# Side-chain replacements in a nanobody against a DUF4160 protein

The target was a DUF4160 domain-containing protein from Chloroflexota.

Target sequence: MSPTVLNRREHGFDVRIYTKDHAPAHVHVFNGDNEAKVSLDPIAVIDNWGFSNRDIKNILELILKYQARLLQVWDTYHPIRQEGDEDDSSE

Starting nanobody sequence: EVQLVESGGGLVQPGGSLRLSCTASGMDVSSANVGWYRQAPGNQRELAATISIFGIIIYADSVKGRFTISRDKNTVYLQMNSLKPEDTAVYYCHLLYRDSSGRTRDYWGQGTQVTVSS

Folding the sequences together gives this model.
Amino acid sequence: MSPTVLNRREHGFDVRIYTKDHAPAHVHVFNGDNEAKVSLDPIAVIDNWGFSNRDIKNILELILKYQARLLQVWDTYHPIRQEGDEDDSSE
Amino acid sequence: EVQLVESGGGLVQPGGSLRLSCTASGMDVSSANVGWYRQAPGNQRELAATISIFGIIIYADSVKGRFTISRDKNTVYLQMNSLKPEDTAVYYCHLLYRDSSGRTRDYWGQGTQVTVSS
């Protein structure tokens, strides 16, 4: 389950952070059947499934506005010793 | 392997202009997310301007109307007009793209200093 950090009712898009994702820090953005994957630092579109260019602009402006909060949530799920694909000695 | 080389920084008086360049060796930047980020001493790095792989341009509110990002095949530009002391920072070029194996790759330049002072 991916917690929703910004909800569609308030912001027009659901923005979710997955607990088992790799750097760089990123979010998944949903509205209806559409999805985009957007990095947080730097802000960049990684993938887009169905959003128009106008939607993508709105998404990027939303991410920019809430970047600090989204990074804080990302850091909560991805502490200094990351789970998943890292070992305990390097990287 | 992609390398990013920034240039065009320097010392300028308030109200002046600078044009930053970021040349990407070994890659066509029109197929990537590109951007300029800046970091003043004691602050976190922040977005100044970015162009997505779809051509969508976003500016930070603090630079809108004064800065213009653009690109050609292997170079990203940032035209900075009406510079203010608060624009003083190290400016970093960034490139992010998905390679042919499906892996997300990102690269940062070494930075170029912009100092706006009387």

All structures and binding effects here were predicted rather than measured, and may be mistaken.

## 1. H94→V

With H94→V in the nanobody's CDR3, computed binding went up sharply. The histidine had rested against target P42, and valine kept that contact, while nanobody L96 now reached the same proline. A proline ring offers a nonpolar surface, so a compact hydrocarbon probably suited it better than a polar imidazole. This mutant replaced the starting design as the reference.

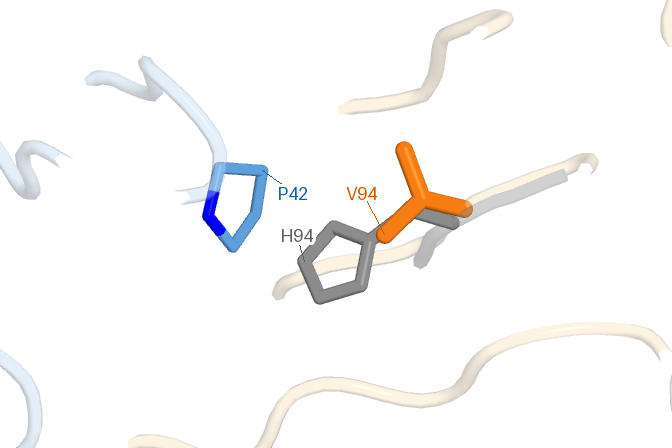
H94→V beside target P42, with the old side chain in gray, the new one in orange and the target in blue. Each close-up shows one of several predicted models, with close polar atoms joined by dashes; the text goes by what most predictions agree on, which may be fewer bonds.

## 2. I56→F and I58→L

The CDR2 pair I56→F and I58→L ranked far lower than the reference. Nanobody I56 had lain against the helical target residues N53, I56 and K57, and nanobody I58 against target L60 and E61. The mutant could not be placed reliably, leaving no new contacts to interpret. Phenylalanine may have been too bulky, but leucine's different branching could also have mattered, and neither was kept.

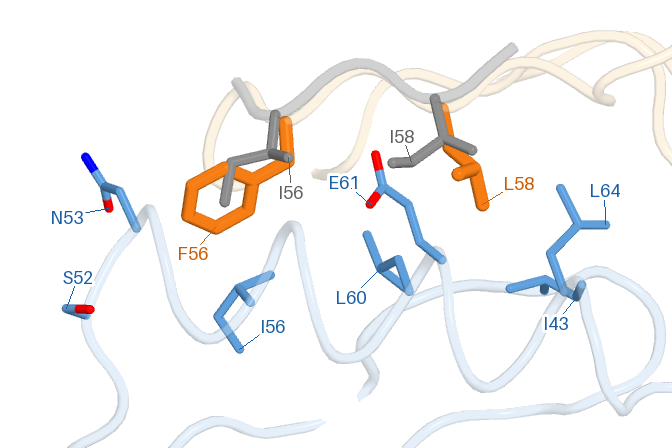
I56→F and I58→L, with target residues including N53, I56, L60 and E61.

## 3. I58→K and R98→K

Combining I58→K with R98→K made the modelled interaction much weaker. In the reference, the isoleucine covered target L60 and E61, and the CDR3 arginine formed a salt bridge with target D47, close to the target's positive K37. No dependable binding geometry emerged for the mutant. A charge beside nonpolar L60 was a plausible cost, though the two replacements were not separated here. The reference stood.

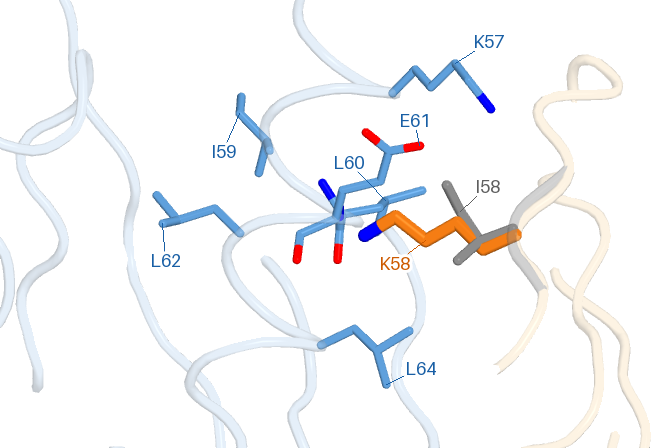
I58→K laid onto the earlier design's pose, near target K57, L60, E61 and L64.

## 4. I56→V

The I56→V mutant ranked higher and became the reference. Valine met the same target residues as isoleucine had, N53, I56 and K57, so the contacts alone did not explain the gain. Both side chains are nonpolar and β-branched, and the one shorter by a carbon may have sat more comfortably against the helix.

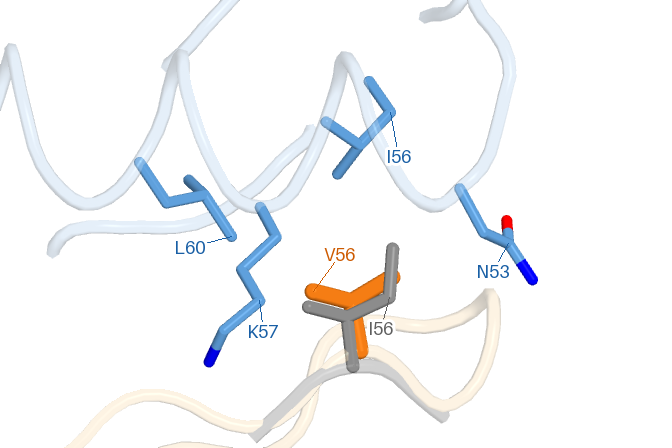
I56→V with target N53, I56, K57 and L60.

## 5. I53→Y and D106→L

Computed binding went up when I53→Y in CDR2 was paired with D106→L in CDR3. Isoleucine had only grazed V45 on a target strand, whereas tyrosine lay against it. Leucine took over the aspartate's contact with target P42, putting hydrocarbon where a charge had been. Nanobody F54 also lost target N48 and gained target I56.

Either replacement could have improved nonpolar packing, and neither was tested alone. Both were carried into the new reference, alongside V94 and V56.

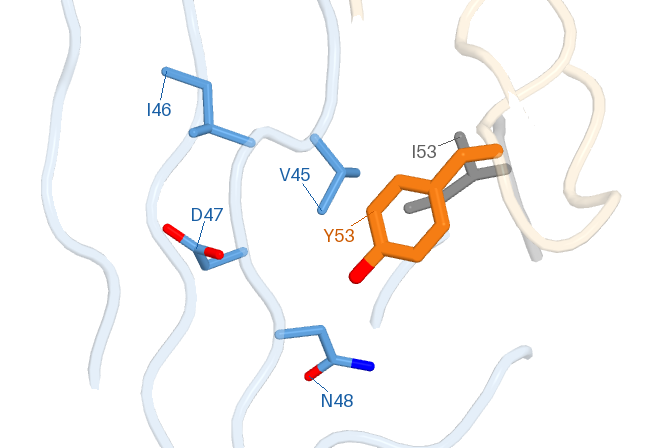
I53→Y beside target V45, I46, D47 and N48.

## 6. G102→S

G102→S left the modelled interaction essentially unchanged and was not kept. Neither glycine nor serine at this CDR3 position made a lasting contact with the target, so the added hydroxyl apparently had no partner there.

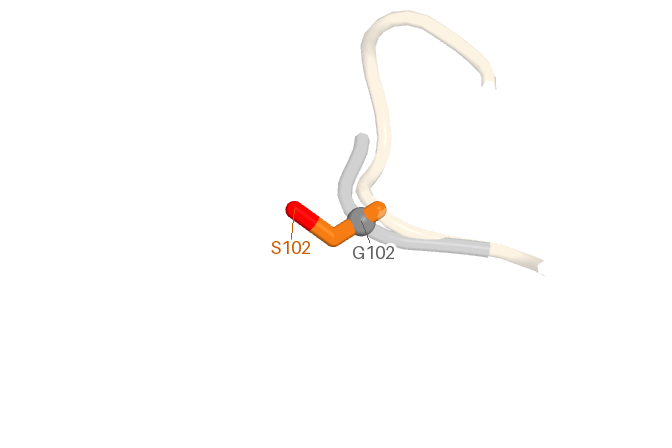
G102→S, with no target residue close enough to be drawn.

## 7. R98→L

After R98→L, the mutant ranked about level with the reference, which stayed in place. Leucine gave up the salt bridge to target D47 and merely brushed that residue and target I46. It also removed the positive charge near target K37, so lost attraction and relieved repulsion may have roughly cancelled.

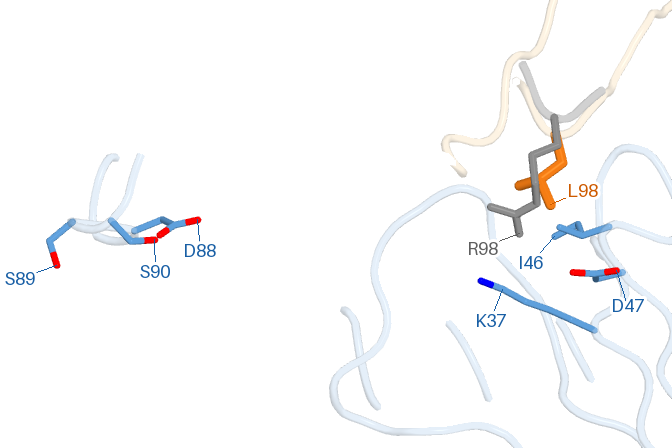
R98→L with target residues including K37, I46 and D47.

## 8. V56→Q

Computed binding went down steeply with V56→Q. Of valine's target partners, N53, I56 and K57, glutamine retained only K57. Next door, nanobody I57 lost its backbone hydrogen bond to target K57, although nanobody I58 gained a contact with target E61. The longer, polar side chain probably disturbed the close fit along the helix. Valine was retained.

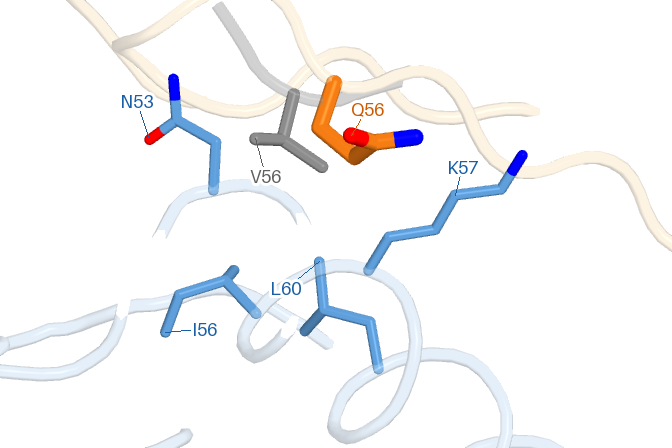
V56→Q beside target N53, I56, K57 and L60.

## 9. G102→A

The replacement G102→A made no appreciable difference to computed binding, and glycine stayed. Alanine, like glycine and serine, formed no persistent target contact. The position appeared to tolerate small side chains without benefiting from them.

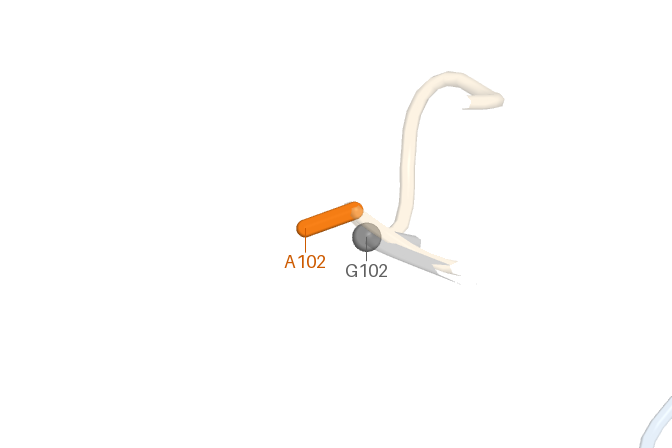
G102→A, with no target residue within drawing distance.

## 10. R98→Q

With R98→Q, the modelled interaction was about as strong as before. Glutamine exchanged the salt bridge to target D47 for a hydrogen bond and put no charge near target K37. Elsewhere, framework R45 of the nanobody gained a salt bridge to target D41. Together with the leucine result, this suggested that the arginine at 98 offered little net advantage, though it remained in the reference.

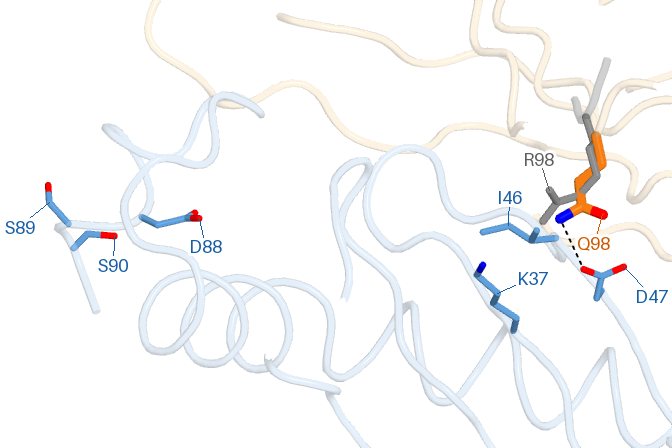
R98→Q among target residues including K37, I46 and D47.

## 11. T104→R

T104→R in CDR3 ranked about the same as the reference and was not adopted. Threonine had scarcely reached target I46, while arginine lay against it. The salt bridge between nanobody R45 and target D41 appeared again, but nanobody L96 lost target A44. These changes may have offset one another.

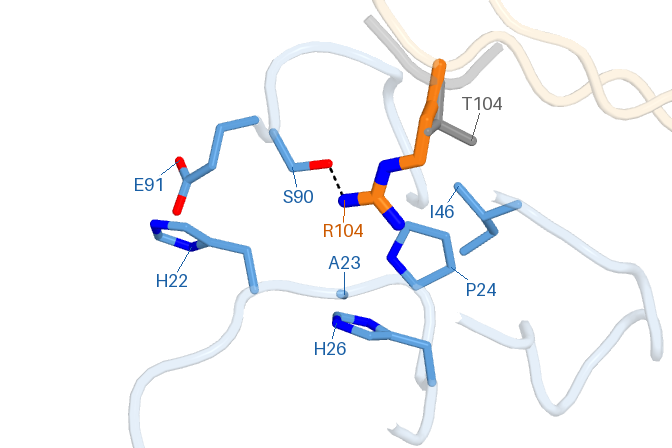
T104→R with target residues including H22, P24, H26 and I46.

## 12. N33→P and Y53→S

The modelled interaction got much weaker with N33→P and Y53→S together. In CDR1, proline still touched target A44 but lacked the asparagine's hydrogen bond to the backbone of target V45. Serine, meanwhile, did not maintain the tyrosine's contact with V45. Both replacements thus loosened the hold on the same strand residue, and their shares of the loss could not be separated. Both were dropped.

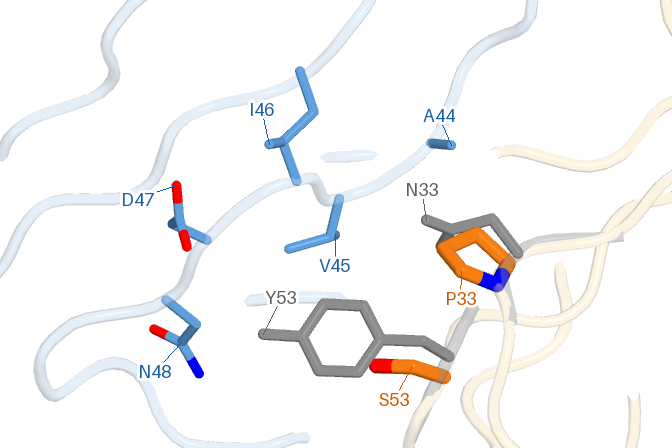
N33→P and Y53→S beside target residues A44 through N48.

## 13. T104→K

The T104→K mutant ranked lower, so threonine stayed. Lysine made fuller contact with target I46 than threonine had, but brought its positive charge close to target K37. Arginine had carried the same charge without that close approach or a penalty, so the likely problem was where the charge ended up.

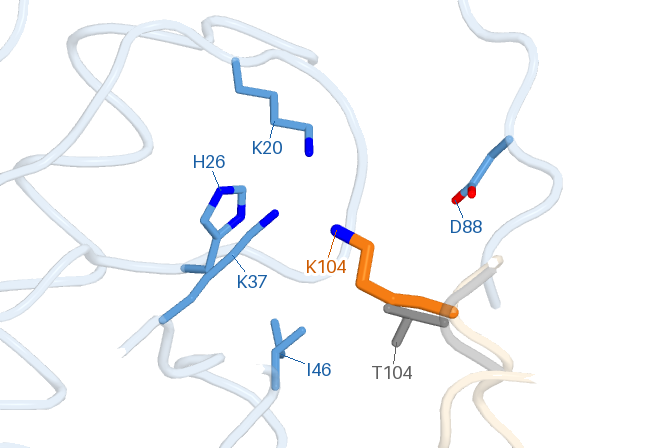
T104→K with target K20, H26, K37, I46 and D88.

## 14. N33→M and V56→Y

When N33→M accompanied V56→Y, computed binding went down by a wide margin. Methionine touched target P42 and A44 but lost the hydrogen bond to the target's V45 backbone. Tyrosine kept target K57, left target N53 and I56, and reached target E61, to which it hydrogen-bonded.

The whole pose shifted. Nanobody F54 moved from target V45 to K57, nanobody I57 lost its backbone hydrogen bond, and nanobody L96 came off target P42. A salt bridge from nanobody R45 to target D41 evidently did not compensate. Either replacement could have driven the rearrangement, and neither was carried forward.

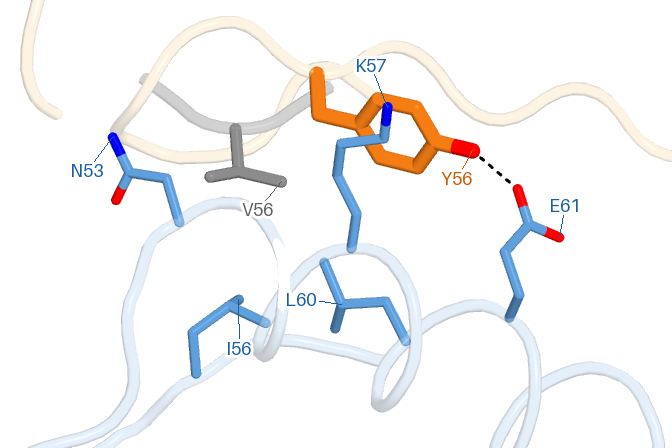
V56→Y with target N53, I56, K57, L60 and E61.

## 15. Y59→S

Computed binding held steady after Y59→S in CDR2. Tyrosine and serine alike only skimmed target L64, suggesting that the ring contributed little. Nanobody K64 gained a salt bridge to target E61 without evident benefit, and the reference was unchanged.

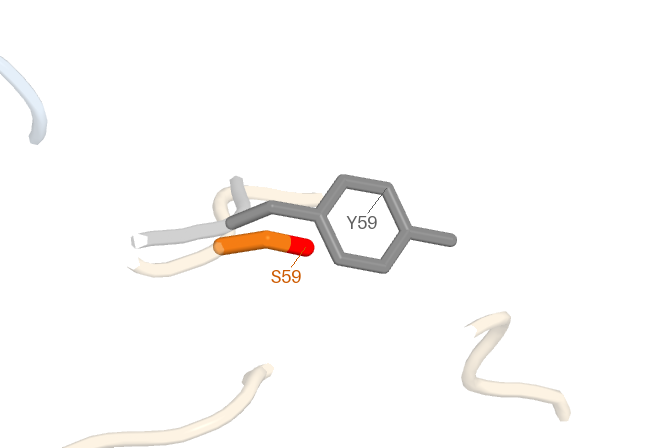
Y59→S, with no target residue near enough to show.

## 16. R103→P

R103→P ranked neither appreciably higher nor lower and was not retained. Neither residue engaged the target consistently, and this part of CDR3 seemed to accept proline's restricted backbone. Nanobody I58 picked up contacts with target K57 and E61, with no apparent net effect.

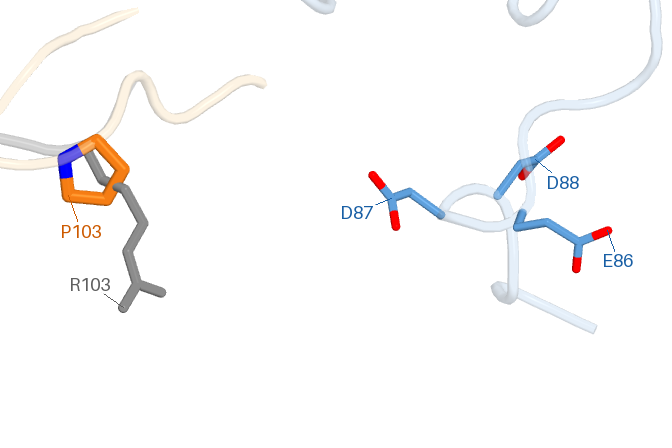
R103→P with target E86, D87 and D88.

## 17. N33→D

On replacement N33→D, the modelled interaction got weaker, and asparagine was kept. Aspartate preserved both the contact with target A44 and the hydrogen bond to the target's V45 backbone, so no missing contact accounted for the loss. One possibility was that a carboxylate cost more to remove from water than the similarly shaped neutral amide.

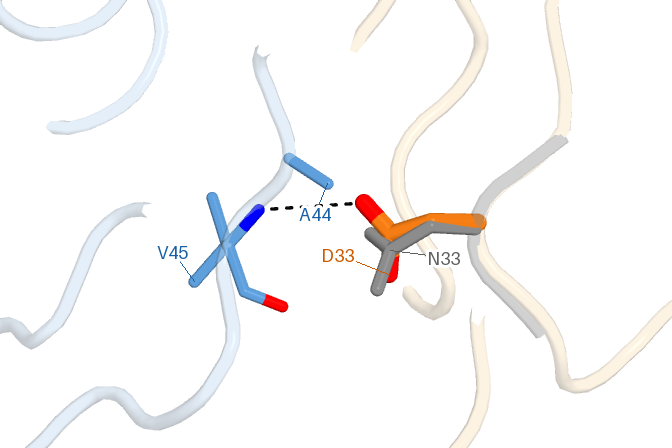
N33→D beside target A44 and V45.

## The final design and what the predictions favored

The best design was mutant 5, carrying I53→Y, I56→V, H94→V and D106→L. It ranked far higher than the starting nanobody, and its interface was predicted with confidence.

Final sequence: EVQLVESGGGLVQPGGSLRLSCTASGMDVSSANVGWYRQAPGNQRELAATISYFGVIIYADSVKGRFTISRDKNTVYLQMNSLKPEDTAVYYCVLLYRDSSGRTRLYWGQGTQVTVSS

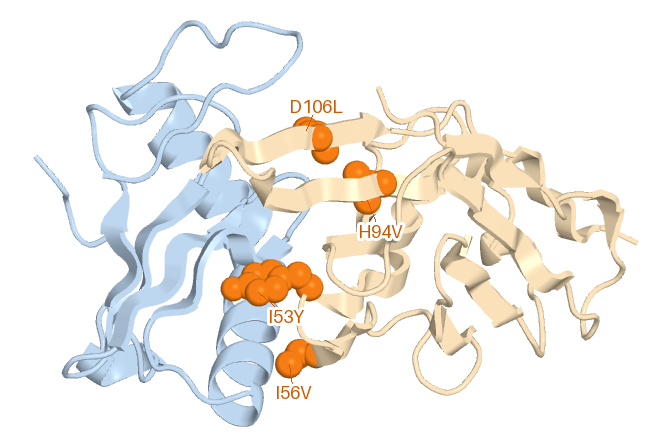
The final complex, with the target in pale blue, the nanobody in pale orange and the side chains that differ from the start as orange spheres.

Around the target's loop residue P42, the predictions favored a nonpolar enclosure, supplied by nanobody V94, L96 and L106 with framework Y37 and W108. Y37 also hydrogen-bonded to the backbone of target I43. Along the target strand at A44 and V45, they favored a neutral hydrogen-bonding amide at nanobody position 33, with the aromatic Y53 and F54 covering V45.

Against the target helix, the preferred arrangement had a small, branched hydrophobe at nanobody position 56 and an intact backbone hydrogen bond from nanobody I57 to target K57. The nanobody's aliphatic I58 and L47 met target L60 and L64, respectively.

Single replacements at nanobody positions 59, 98, 102 and 103 changed little, and extra salt bridges brought no clear reward. The predictions argued against glutamine at 56, aspartate at 33 and a lysine at 104 near target K37. Less certainly, because the evidence came from paired replacements, they also disfavored aromatic bulk at 56, replacing I58, and giving up the contacts with target V45.